# Designing a nanobody against a Haloferuviridae endonuclease

The target is an endonuclease from unclassified Haloferuviridae, or possibly one domain of it.

Target sequence: MTDKANRVYHSWLQSLSQAGWNADKVDSIKFNHGSETAKHQHAKVATAHILRNAGYRIDTEVTHPERGEIDVIAIPTKESQEPFAVELETSPTPETTQDKLERYYDGTPFVECYVVNLSKVGTDVIEMRKDIQMQL

Starting nanobody, numbered sequentially rather than by an antibody scheme: QVQLQESGGGLVQAGGSLRLSCAASGSDSVIDIMGWYRQAPGKQRELVAHSKIGKPIVYADSVKGRFTISRDNAKNTVYLQMNSLKPEDTAVYYCNAILKGPLNADEEYWGQGTQVTVSS

Here is the predicted structure of the unmutated complex.
């Protein structure tokens, strides 16, 4: 990764930290110990790889003391990009996702939150990747 | 996939009011952009009001102060309160929804339209 891409990435990490998000300083995939299904774990890895292939660096299980926890965030490496969140949900509805969407507009650098519906995602590795890609 | 159903149109005298509703079904989450357009006979479809989550509402100049857009995000429903109606407001009103994806092209959806007729 170029020196410019590193500066863009770390600038966004600083903005996220200033907004109260506890993001690692490494491009990492983390799992929720003891409470995360295998399907959710596999989908998180697939999502991370899709976003990395699109030129983002990622962090997972990103916490905020007042806003909660985000499954996956996409952190820009280019000045033309903006950060966004991805939530992996088994059976999302507008009602169940409304509060998550709202937490990203008030005092945070994220421009969007996208929801992946895991009930529409297969368990085969190739199928899972295709199903998630179609939702992003 | 996403289907939009408008309701609330009809015939009203000038100076009257109507409230349009548009319910979106088939989306797993809150729809980012919902709005209203209108098309009078022989004219091009024009924006009336545009609601994007977390952004200021945008109104056409011709309706500012008379029309109000609002949303019920839990139901993916958008409303248009139309007050002080004029004959010039006569048109078919269309609900519009845009689902944005970070990597894929945006998906745009339209309702079938609801007729609003304002008599003098």
């Amino acid at each position: 990764m170029t020196d410019k891409a590193n500066r863009v990435y770390h600038s966004w990490l600083q903005s996220l930290s200033q907004a109260g998000w506890n993001a690692d300083k490494v491009d990492s995939i983390k799992f929720n110990h003891g409470s995360e299904t295998a399907k959710h774990q596999h989908a998180k890895v697939a999502t991370a790889h899709i976003l990395r292939n699109a030129g983002y660096r990622i962090d997972t299980e990103v916490t905020h003391p007042e806003r909660g926890e985000i499954d996956v965030i996409a952190i820009p490496t280019k000045e033309s990009q903006e950060p966004f969140a991805v939530e992996l949900e088994t059976s999302p509805t507008p009602e169940t996702t409304q509060d998550k969407l709202e937490r990203y507009y008030d005092g945070t650098p994220f421009v969007e939150c996208y929801v992946v519906n895991l009930s529409k995602v297969g368990t085969d590795v190739i199928e899972m990747r295709k199903d998630i890609q179609m939702q992003l | 996939q996403v289907q939009l159903q408008e309701s609330g149109g009809g015939l009203v005298q000038a100076g009257g009011s109507l409230r349009l509703s548009c319910a979106a079904s088939g989306s797993d989450s809150v729809i980012d952009i919902m709005g209203w357009y209108r098309q009078a006979p022989g004219k091009q479809r024009e924006l009336v009001a545009h609601s994007k989550i977390g952004k200021p509402i945008v109104y056409a100049d011709s309706v500012k102060g008379r029309f109000t857009i609002s949303r019920d995000n839990a139901k993916n429903t958008v409303y248009l309160q139309m007050n002080s109606l004029k004959p010039e407001d006569t048109a078919v009103y269309y609900c519009n929804a845009i689902l944005k994806g970070p990597l894929n092209a945006d998906e745009e959806y339209w309702g079938q339209g609801t007729q609003v007729t304002v008599s003098s």

Every structure and effect described here comes from a computed prediction, not a measurement.

## Trial 1: Leu99 to Arg and Pro102 to Val

With Leu99 to Arg and Pro102 to Val, both in CDR3, the binder is a stronger predicted hit than the starting design. Val102 keeps proline's contacts with target Phe84, Tyr114 and Leu136 and adds a backbone hydrogen bond to Leu136. Neither residue at binder position 99 touches the target consistently.

Valine has the backbone NH that proline lacks, a plausible source of the gain, although the changes are not tested separately. Both carry forward into the parent, the running best on which each trial builds.

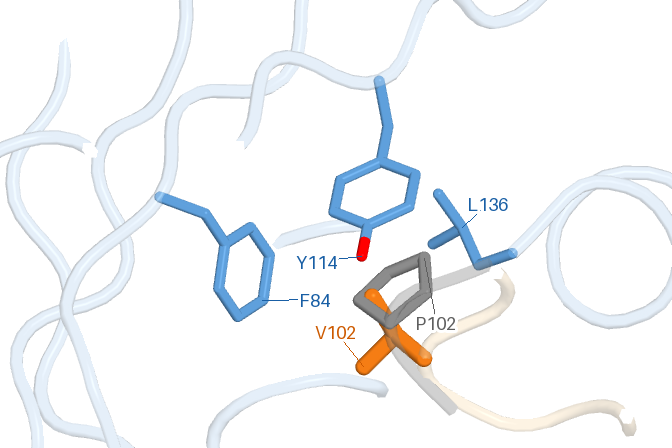
Pro102 to Val, with the old side chain gray, the new one orange, and target Phe84, Tyr114 and Leu136 blue. Each close-up shows one of several predicted models, with close polar atoms joined by dashes; the text goes by what most predictions agree on, which may be fewer bonds.

## Trial 2: Lys100 to Arg and Val102 to Thr

Following Lys100 to Arg and Val102 to Thr in CDR3, the complex shows severely impaired predicted binding. The parent's Lys100 rests against target Glu112, and its Val102 lies in a hydrophobic patch. The variant cannot be placed reliably. Arginine's larger head or threonine's polarity might be responsible, but this pair cannot tell us which.

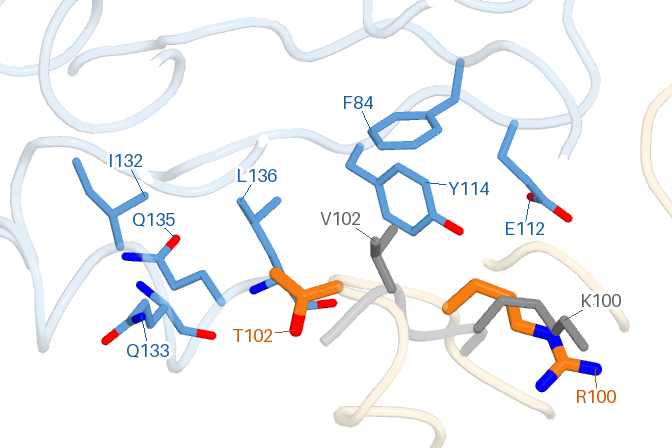
Lys100 to Arg and Val102 to Thr, overlaid on the parent's pose near target Phe84, Glu112, Tyr114 and Leu136.

## Trial 3: Lys52 to Glu and Leu103 to Gly

Scoring Lys52 to Glu in CDR2 with Leu103 to Gly in CDR3 suggests much poorer binding. The parent's Lys52 forms a salt bridge with target Glu112, while its Leu103 lies against target Gln133 and Leu136. No dependable pose emerges, so charge repulsion and lost hydrophobic contact both remain possible explanations.

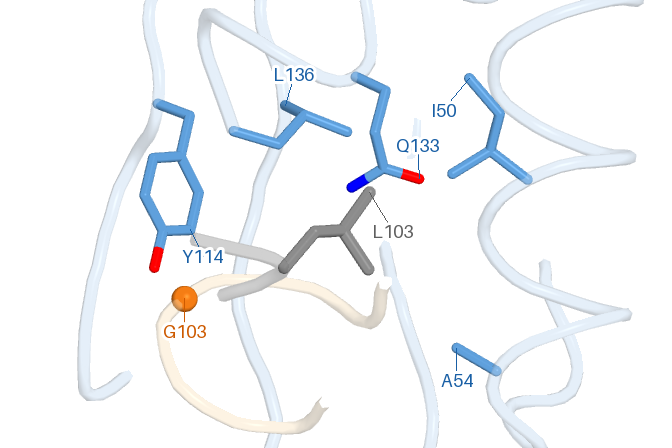
Leu103 to Gly near target Ile50, Ala54, Gln133 and Leu136.

## Trial 4: Asp28 to Gln

The binder with Asp28 to Gln in CDR1 is a far weaker predicted hit than the parent. Asp28 forms a salt bridge with target Lys120, a hydrogen bond with Asn117 and a backbone hydrogen bond with Thr93. Glutamine is longer and neutral, so it probably fits this arrangement badly, though its own contacts are uncertain.

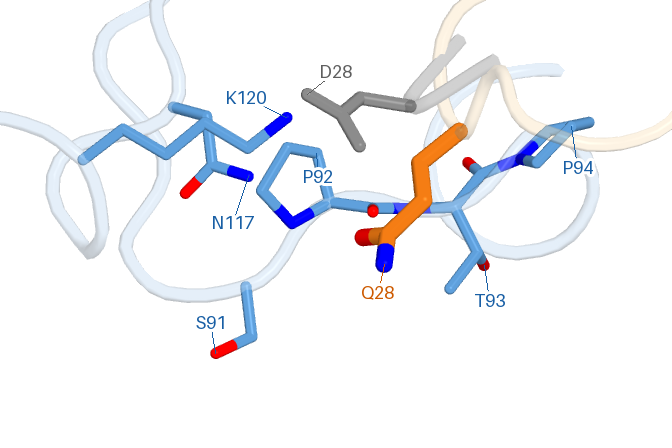
Asp28 to Gln, overlaid on the parent's pose near target Thr93, Asn117 and Lys120.

## Trial 5: Asp28 to Asn

Following Asp28 to Asn, the complex shows impaired modelled binding. Asn28 keeps the backbone bond to target Thr93 and touches Pro92, but loses Asn117 and Lys120. Because asparagine nearly matches aspartate in shape, we can infer that the negative charge matters here.

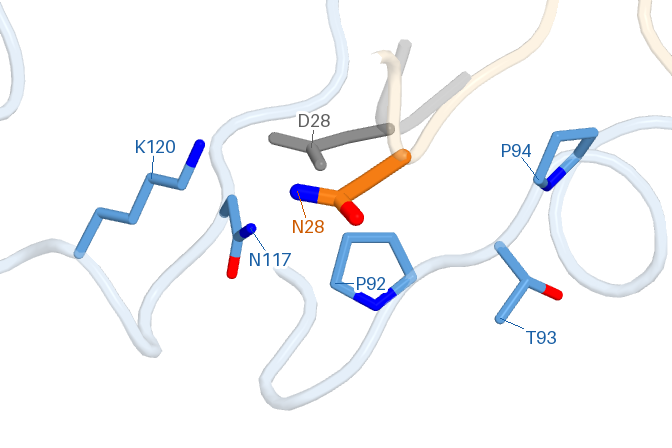
Asp28 to Asn beside target Pro92, Thr93, Asn117 and Lys120.

## Trial 6: Asp28 to Thr

Scoring Asp28 to Thr suggests far poorer binding. The binder's placement becomes uncertain. Threonine can form hydrogen bonds, but it cannot replace the salt bridge to target Lys120, which likely explains part of the loss.

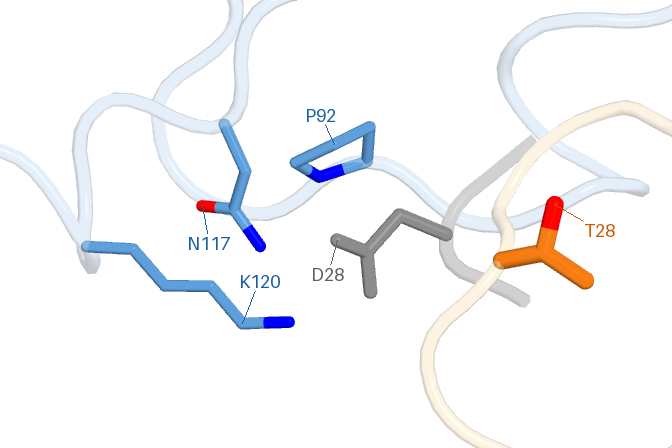
Asp28 to Thr, overlaid on the parent's pose near target Pro92, Asn117 and Lys120.

## Trial 7: Asp28 to Pro

With Asp28 to Pro, the binder is predicted to be a much weaker hit than the parent. There is no trustworthy pose to inspect. Proline removes the charge and constrains the backbone, so it may disturb the bond to target Thr93 as well as the pairing with Lys120.

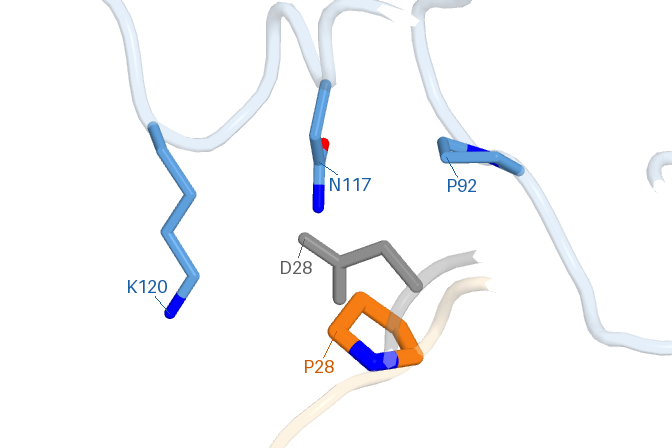
Asp28 to Pro beside target Pro92, Asn117 and Lys120.

## Trial 8: Leu103 to Met

Following Leu103 to Met, predicted binding is essentially unchanged. Met103 preserves the contacts with target Gln133 and Leu136, including the backbone bond to Leu136, and also reaches the helical residues Ile50 and Ala54. A flexible hydrophobic chain seems acceptable here, but the extra contacts bring no clear benefit, and the parent keeps leucine.

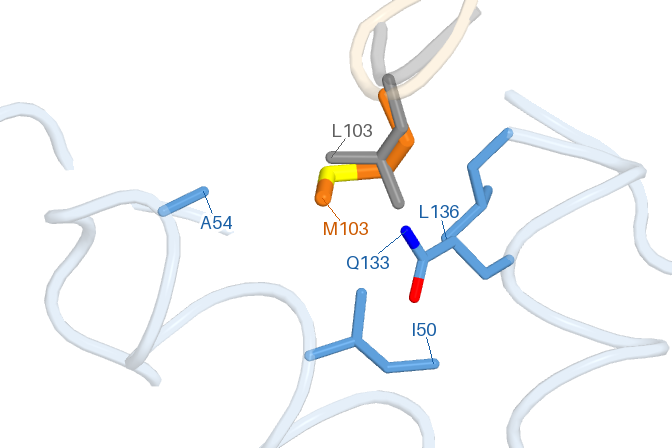
Leu103 to Met among target Ile50, Ala54, Gln133 and Leu136.

## Trial 9: Ser29 to Gly

Scoring Ser29 to Gly in CDR1 suggests much poorer binding. Ser29 sits against Val115 on a target strand, and the variant finds no convincing placement. That modest contact hardly explains so large a loss; glycine may also loosen the loop that presents binder Asp28.

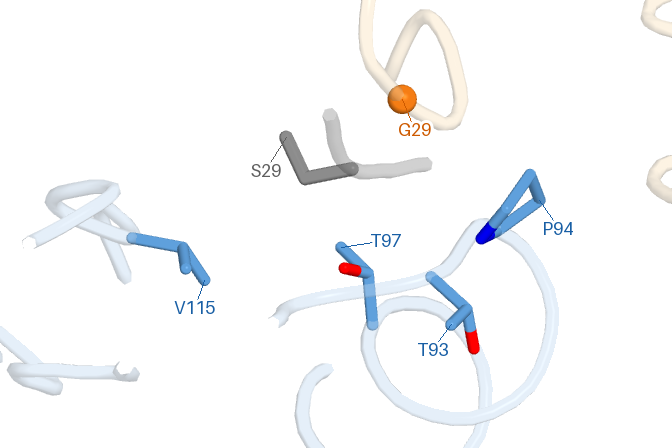
Ser29 to Gly near target Thr93, Pro94, Thr97 and Val115.

## Trial 10: Leu103 to Trp

The binder with Leu103 to Trp is a far weaker computed hit than the parent. Its contacts cannot be assigned with confidence. Since leucine and methionine both fit beside target Gln133 and Leu136, the rigid indole ring is probably too bulky.

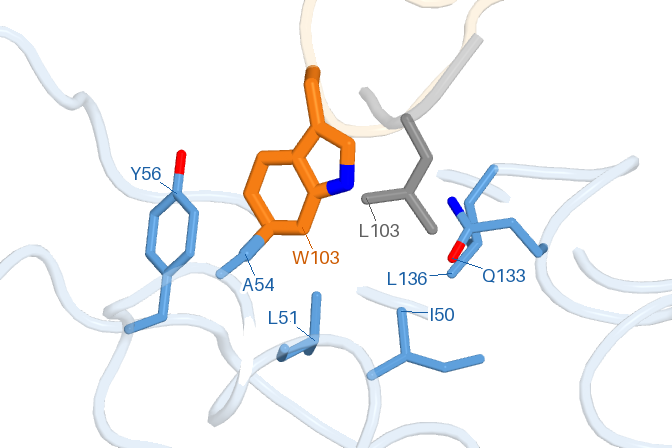
Leu103 to Trp near target Ile50, Ala54, Gln133 and Leu136.

## Trial 11: Asp28 to Gln and Ser29 to Asp

Following Asp28 to Gln and Ser29 to Asp, the complex shows greatly impaired predicted binding. The pose is unresolved, as it is with Gln28 alone. Moving the negative charge one position along, to the site facing hydrophobic target Val115, apparently does not replace the salt bridge to Lys120.

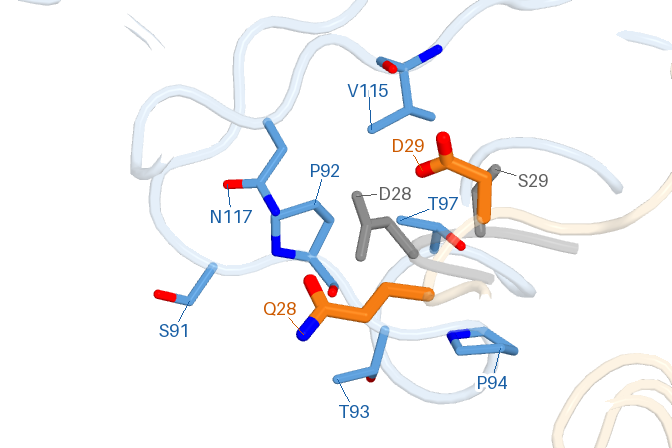
Asp28 to Gln and Ser29 to Asp, overlaid on the parent's pose near target Thr93, Val115 and Asn117.

## Trial 12: Gly101 to Arg

Scoring Gly101 to Arg in CDR3 suggests better binding. Glycine only grazes target Tyr114 and Leu136, whereas arginine lies against Leu136 and hydrogen-bonds to the backbone of Met134. Its long chain offers both nonpolar surface and hydrogen bond donors, which seems to outweigh binder Asn104 losing contact with target Leu136. This variant becomes the parent.

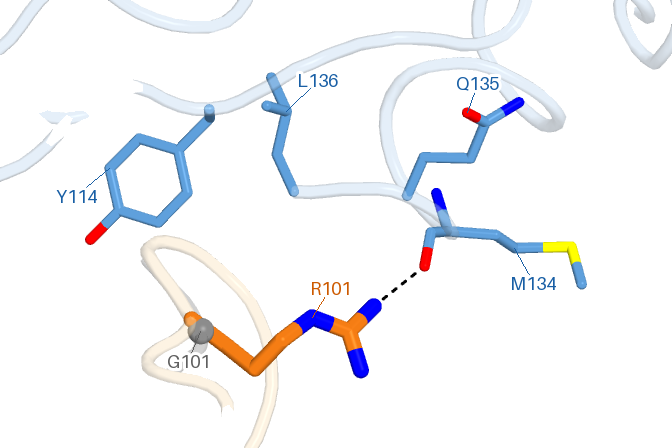
Gly101 to Arg beside target Tyr114, Met134, Gln135 and Leu136.

## Trial 13: Val102 to Thr

With Val102 to Thr, the binder is a predicted hit comparable to the parent. Threonine resembles valine in shape and retains the contacts with target Phe84, Tyr114 and Leu136, backbone bond included. This casts suspicion on Lys100 to Arg in trial 2, although the binder now has Arg101, which might cushion the change. Valine stays.

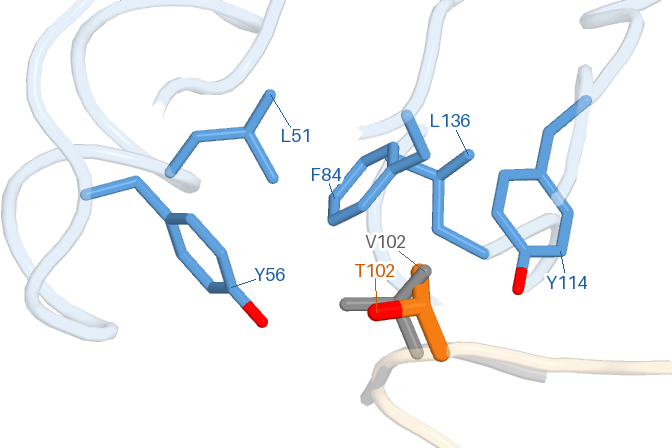
Val102 to Thr among target Phe84, Tyr114 and Leu136.

## Trial 14: Asp32 to Ser and Asn104 to Gly

Following Asp32 to Ser in CDR1 and Asn104 to Gly in CDR3, the complex shows improved modelled binding. Asp32 holds a negative charge close to target Glu112; serine instead hydrogen-bonds to that glutamate and touches Tyr105. Binder Lys52 loses its salt bridge to Glu112.

Gly104 gives up asparagine's bonds to the target backbone at Gln133 and Met134, while binder Arg99 and Arg101 gain bonds to the backbone of target Gln135 and Leu136, respectively. Relief of repulsion and a resettled CDR3 may both contribute. The changes enter the parent together.

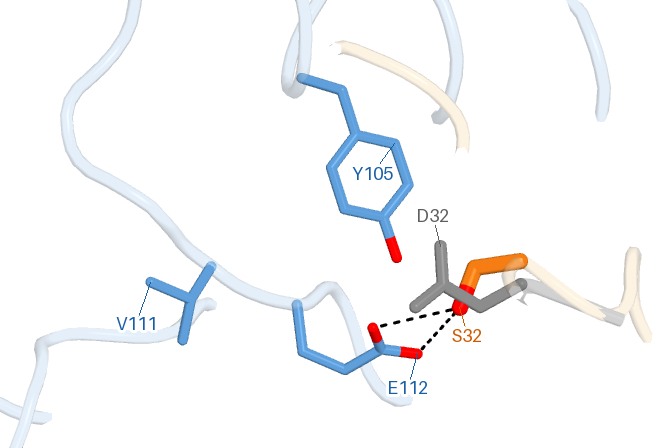
Asp32 to Ser beside target Tyr105, Val111 and Glu112.

## Trial 15: Ser27 to Gly and Leu103 to Tyr

Scoring Ser27 to Gly in CDR1 with Leu103 to Tyr suggests far poorer binding. Gly27 loses serine's faint contact with target Pro94. Tyr103 hydrogen-bonds to the target backbone at Ile50 and Ala54 but lets go of Leu136, and binder Asp28 loses target Thr93 and Asn117. The bulky ring, a looser CDR1, or both may displace these established contacts.

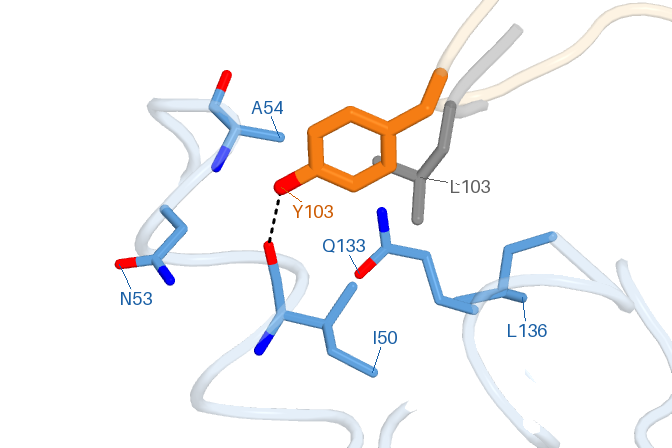
Leu103 to Tyr near target Ile50, Ala54, Gln133 and Leu136.

## Trial 16: Asp28 to Thr and Lys100 to Leu

The binder with Asp28 to Thr and Lys100 to Leu is a weaker predicted hit than the parent. Leu100 keeps lysine's contacts with target Glu112 and Tyr114. Thr28 retains the backbone bond to target Thr93 and touches Pro92, but loses Asn117 and Lys120. Together with trial 6, this makes position 28 the likelier cause, and the parent is retained.

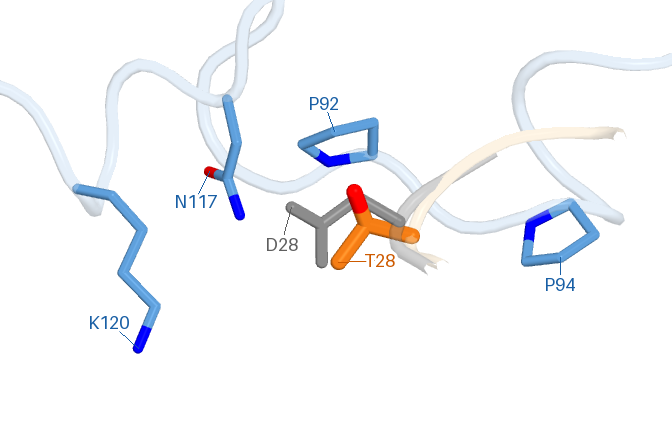
Asp28 to Thr beside target Pro92, Pro94, Asn117 and Lys120.

## The resulting design

The best design comes from trial 14 and is predicted to bind far better than the start. It carries Asp32 to Ser, Leu99 to Arg, Gly101 to Arg, Pro102 to Val and Asn104 to Gly, and its interface is modelled with confidence.

Final sequence: QVQLQESGGGLVQAGGSLRLSCAASGSDSVISIMGWYRQAPGKQRELVAHSKIGKPIVYADSVKGRFTISRDNAKNTVYLQMNSLKPEDTAVYYCNAIRKRVLGADEEYWGQGTQVTVSS

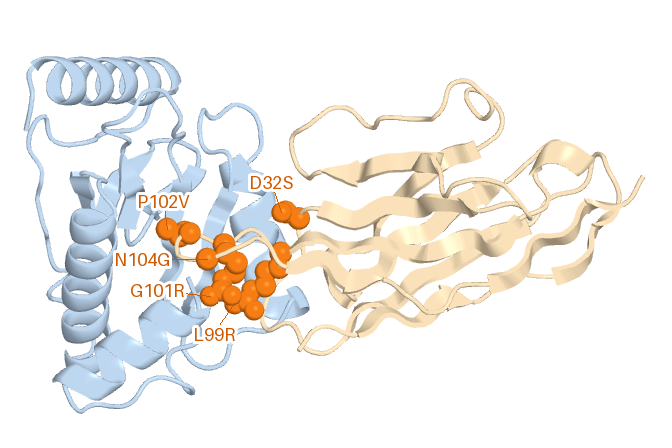
The final complex, with the target pale blue, the binder pale orange and side chains that differ from the start as orange spheres.

## What this target wants

In the binder's CDR1, the predictions favor aspartate at 28, facing target Asn117 and Lys120, and serine over glycine at 29. A small, neutral hydrogen bond donor appears to suit position 32, beside target Glu112, though serine is tested only alongside Gly104. Binder Val30, Ile53 and framework residues Asn73, Ala74 and Asn76 contact the helical target surface from Pro94 to Tyr105, but are never varied.

In CDR3, the predictions favor backbone hydrogen bonds to target Leu136, supported by arginine at 101, compact valine or threonine at 102, and leucine or methionine at 103. Lysine remains the best-supported choice at 100. They argue against removing the charge at 28 or placing a large aromatic ring at 103 and, less certainly, against glycine at 103 or acidic side chains near target Glu112.